The target was a galectin domain-containing protein from Bacillaceae.

Target sequence: MIKNVELITNEIQDFSLINIKLITGFFVSFYKEFEENKSLLEIDFVIEGENGNKFLANFHFHNPQNIRYESGGPYHQISIKIQDIEDIGWENKRYEVIDFEGDTLQFYCSDIEVMSIKGTIYSI

Starting nanobody, numbered sequentially along the chain: QVQLQESGGGLVQPGGSLRLSCAASGFTFSEARMYWVRQAPEKGLEWVSTINPGGDSTYYKDSVKGRFTVSRDNAKNTLYLQMNSLKPEDAAQYYCAAGVDGKYMTRLYRGQGTQVTVSS

All structures and effects described here were predicted by computation, and real binding may differ.

The first design combined the binder edits S30N, Y104F and T106I, and was predicted to bind far more weakly than the starting sequence. Originally, Y104 in the binder's CDR3 loop lay against target V5 and F15, while T106 formed backbone hydrogen bonds with target I82 and D84 and rested on Q83. Binder S30, in CDR1, had no steady contact. The variant could not be placed reliably on the target, and no single edit could be blamed. The start remained the parent sequence, meaning the best so far, on which each new design was built.

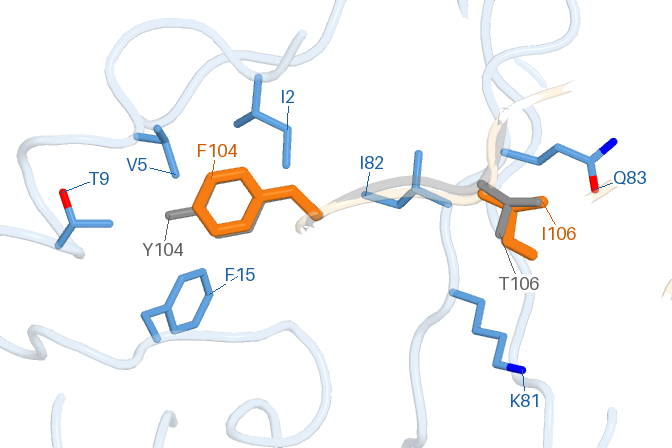
Y104F and T106I near target V5, F15, I82 and Q83, with old side chains in gray, new ones in orange and target residues in blue. In every panel, a dashed line is a polar contact in that particular model; the discussion ignores those that don't recur across predictions.

Y35K, in CDR1, left predicted binding about the same and was not kept. The tyrosine had hydrogen-bonded to target Q83 and E96, whereas lysine only grazed Q83. Binder T106 also lost its packing against Q83, and binder R107 came near the like-charged target R94. That so little followed suggested that the tyrosine's hydrogen bonds were dispensable.

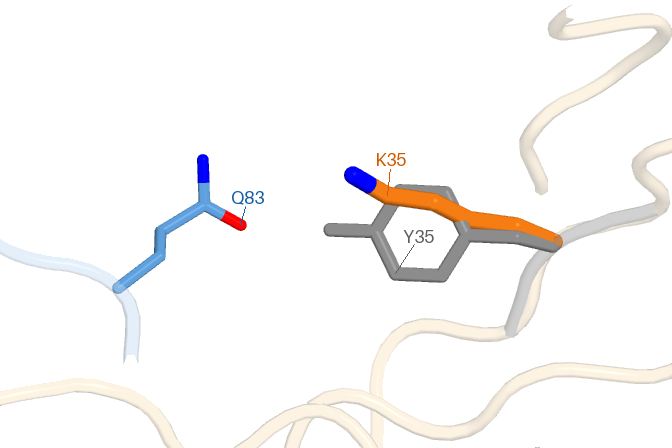
Y35K beside target Q83, with the old binder laid onto the new pose.

With T106K, the nanobody was predicted to bind far more weakly. No dependable pose emerged to preserve the backbone pairing with target I82 and D84. Lysine has the same backbone groups as threonine, so the side chain presumably mattered: compact, beta-branched threonine favors the extended shape needed to lie along a target strand.

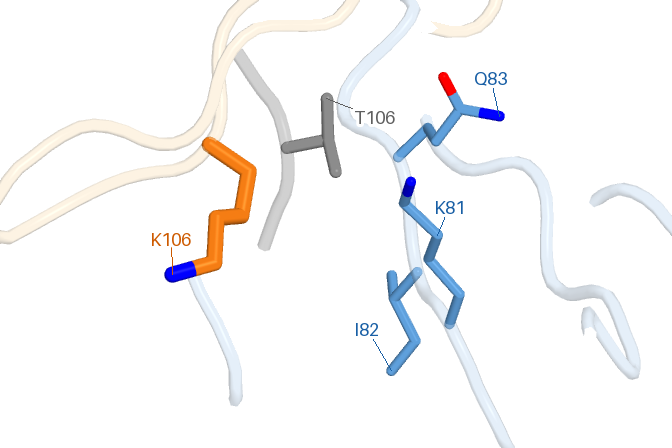
T106K laid onto the parent's pose, near target K81, I82 and Q83.

The CDR3 edit D101G gave a design predicted to bind more weakly. Aspartate had formed a salt bridge with target K81, which glycine cannot do. Lost charge pairing or a floppier loop could have been responsible, but the new complex was too uncertain to tell.

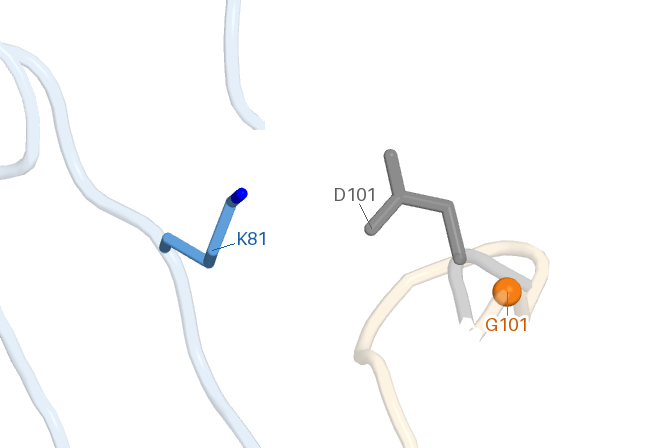
D101G and target K81.

A design carrying T106W was predicted to bind far more weakly than the parent sequence. Its position on the target was unresolved. The large indole may have been hard to fit beside target Q83 while keeping the two backbones close enough to hydrogen-bond.

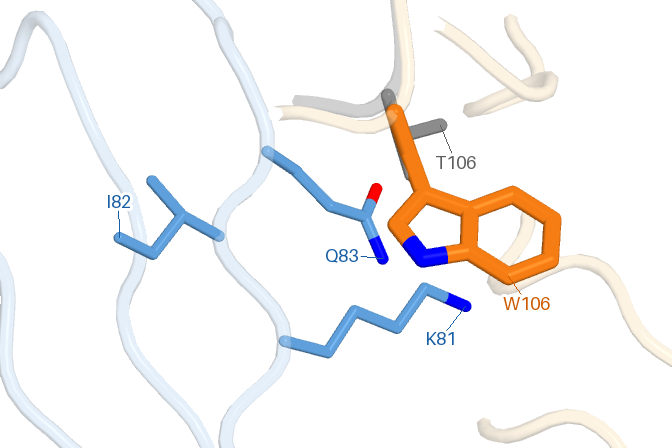
T106W beside target K81, I82 and Q83.

T106F weakened predicted binding by a large margin. Phenylalanine is uncharged and smaller than tryptophan, yet it too yielded no reliable complex. Extra hydrophobic surface apparently could not replace threonine's fit against the target strand.

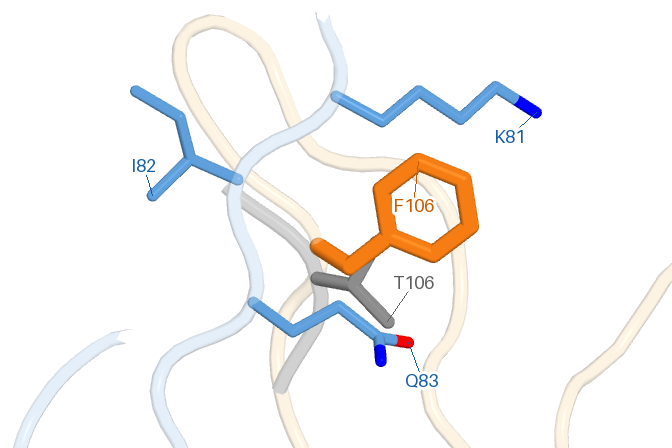
T106F with target residues K81 to Q83.

Y35N, Y104V and T106H together were predicted to make the nanobody bind far more weakly. The edits shortened the side chain that had reached target Q83 and E96, removed the ring lying on target V5 and F15, and put a ring at the backbone pairing. With no trustworthy new contacts, their effects could not be separated.

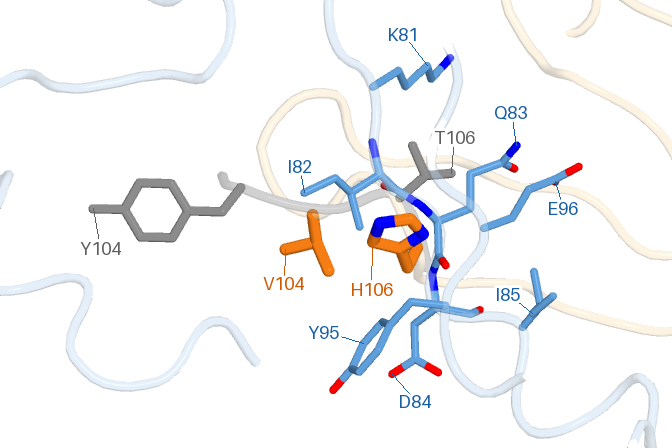
T106H and Y104V laid onto the parent's pose, with target K81 to I85, Y95 and E96.

The design pairing R33I with Y104T was predicted to bind far more weakly. Binder R33, in CDR1, had only brushed target Q83 and I98, so losing the aromatic packing of Y104 seemed the likelier cause. However, neither edit was tested alone, and the variant had no well-defined pose.

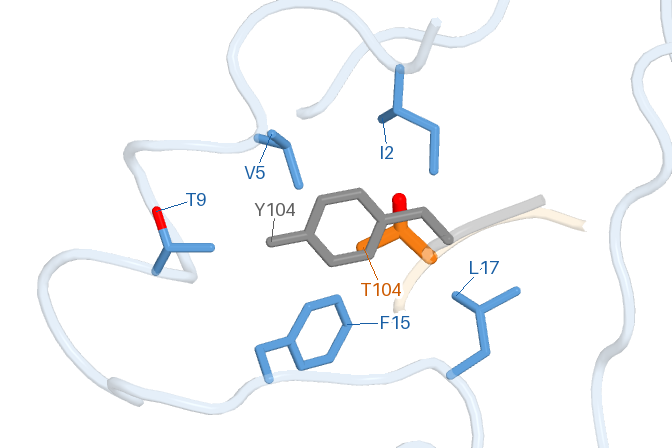
Y104T among target I2, V5, T9, F15 and L17.

On its own, T106H caused a large drop in predicted binding. The pairing with target I82 and D84 gave way to an uncertain arrangement, so this edit could have sufficed to spoil the earlier design containing it. Like lysine, tryptophan and phenylalanine, histidine is larger than threonine and lacks its beta branch.

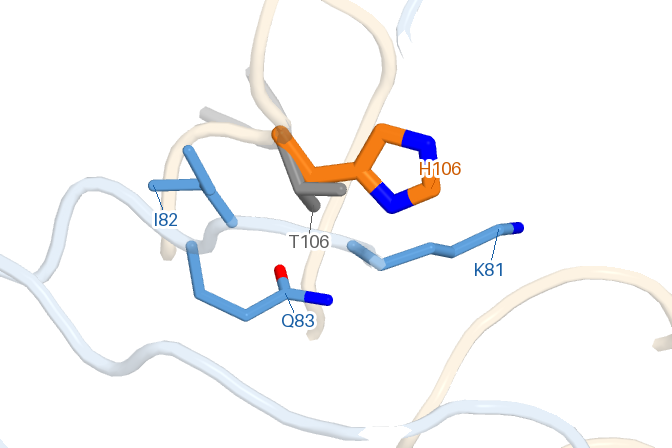
T106H next to target K81, I82 and Q83.

With Y104Q, the binder was predicted to bind more weakly. Its new contacts could not be established, but flexible, polar glutamine was probably a poor substitute for a flat ring against the hydrophobic target residues V5 and F15.

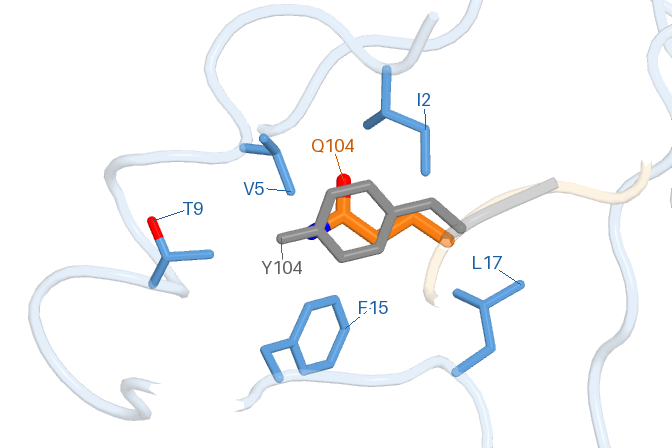
Y104Q near target I2, V5, F15 and L17.

Combining Y104Q with M105W also changed the next CDR3 position, and the design was predicted to bind more weakly than the parent sequence. Binder M105 had nestled among target M1, I2, I82 and Y95. No convincing pose was found, and because Y104Q alone had fared similarly, tryptophan's own effect remained unclear.

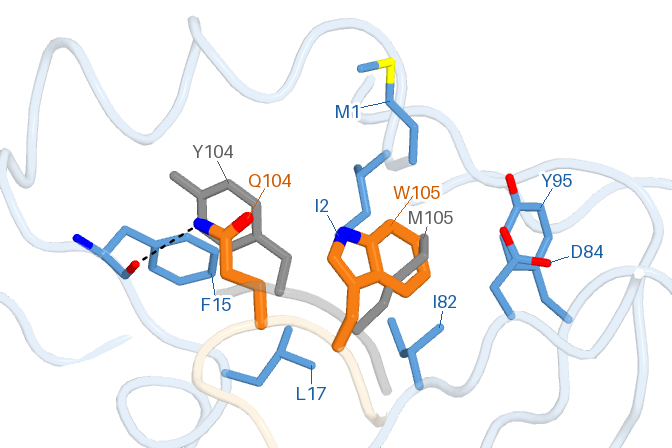
M105W and Y104Q with target M1, I2, F15, I82 and Y95.

The design with Y35F, Y59G and K103R was predicted to bind more tightly. Without the hydroxyl, binder F35 lost the hydrogen bonds to target Q83 and E96 and only skimmed Q83, while binder T106 stopped packing on Q83. Binder R103 lightly touched target Q13, D14 and F15, where lysine had made no steady contact, and CDR2 position 59 had none before or after. These contacts did not explain the gain. All three edits entered the parent sequence.

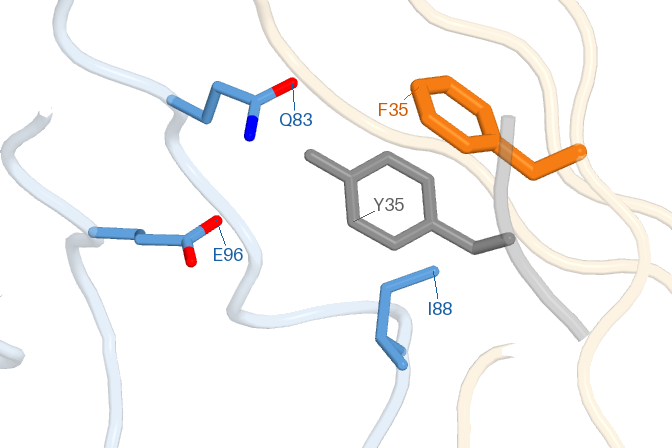
Y35F near target Q83, I88 and E96.

R107K, in CDR3, tightened predicted binding relative to this new parent and was carried forward. Both arginine and lysine lay against target D84 and formed a salt bridge with target D87. A positive charge suited this acidic patch, although the unchanged contacts did not reveal why lysine was preferred.

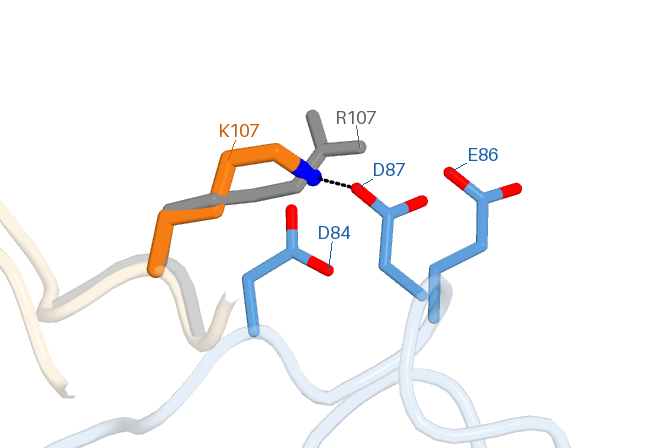
R107K beside target D84, E86 and D87.

M105Y, T106R and Y109N produced a design predicted to bind far more weakly, and they were dropped. In the parent, M105 occupied its hydrophobic site, T106 paired with the target strand, and Y109 made only glancing contact with target D87. The variant had no reliable placement. Earlier single edits pointed to T106R, though the other two may have contributed.

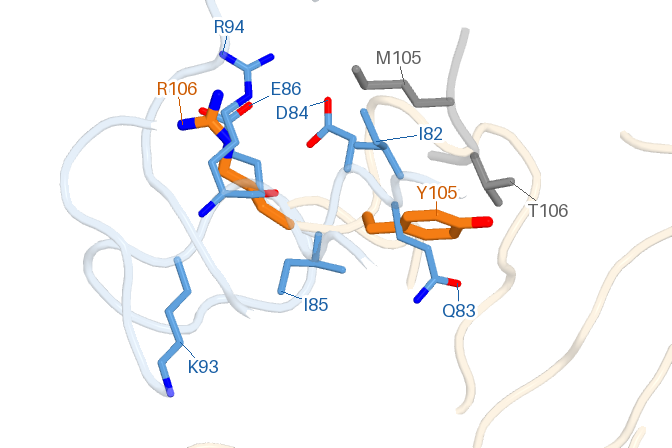
M105Y and T106R laid onto the parent's pose, with target I82 to E86, K93 and R94.

With R33D and M105I, the nanobody was predicted to bind more tightly. Binder R33 had no steady contact in this parent, whereas D33 formed a salt bridge with target K81. Binder I105 retained methionine's contacts with target M1, I2, I82 and Y95 and added Q83 and D84. Charge pairing, a snugger branched side chain or both may have helped, and the edits joined the parent sequence together.

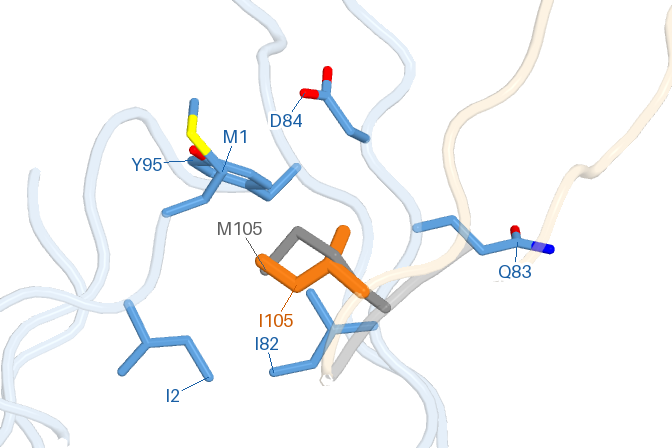
M105I among target M1, I2, I82, Q83, D84 and Y95.

A design with R103G, T106S and L108H was predicted to bind far more weakly, leaving the parent sequence unchanged. Binder L108 had packed against target Q83, I85 and I88 and made a backbone hydrogen bond with D84, while binder R103 just reached target F15. Histidine may have been too polar for the leucine's site, and serine and glycine may have loosened the loop, but the pose was uncertain and the causes were not isolated.

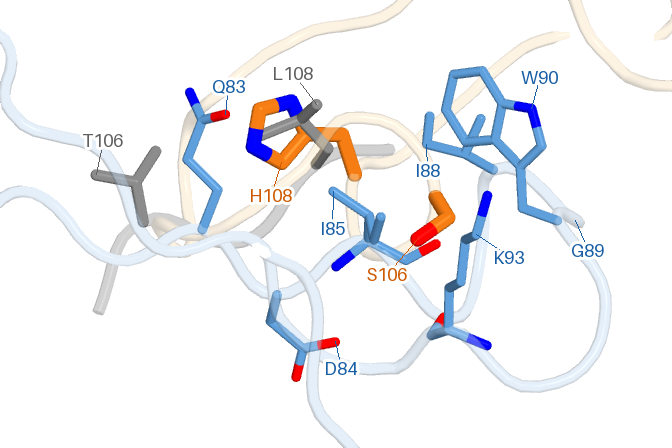
L108H and T106S laid onto the parent's pose, near target Q83, D84, I85 and I88.

The best design overall carried R33D, Y35F, Y59G, K103R, M105I and R107K. It was predicted to bind far more tightly than the start, with a confidently modelled interface.

Final sequence: QVQLQESGGGLVQPGGSLRLSCAASGFTFSEADMFWVRQAPEKGLEWVSTINPGGDSTGYKDSVKGRFTVSRDNAKNTLYLQMNSLKPEDAAQYYCAAGVDGRYITKLYRGQGTQVTVSS

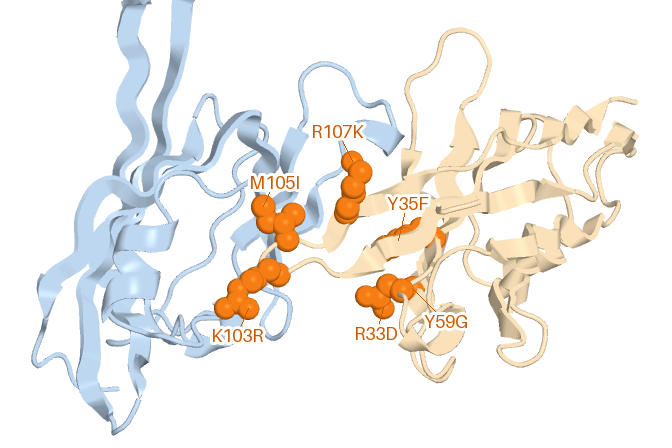
The whole final complex, with the target in pale blue, the binder in pale orange and side chains that differ from the start as orange spheres.

For this target, the predictions favored a CDR3 lying along the target's K81 to D84 strand, held by backbone hydrogen bonds from binder T106 and L108. Around that pairing, they favored an aromatic residue at binder 104 against target I2, V5 and F15, an aliphatic one such as isoleucine at 105 near target I82 and Y95, and leucine at 108 against target I85 and I88. The binder's framework extended the interface, with L45 on target G89 and W90, and R110 on target I88.

The favored charges complemented the target: lysine at binder 107 for target D87, and aspartate at 33 for target K81, with binder D101 best left in place. Hydrogen bonds from binder 35 appeared unnecessary. The predictions argued against trading the ring at 104 for a smaller polar side chain and, most strongly, against replacing T106 with a long or aromatic one.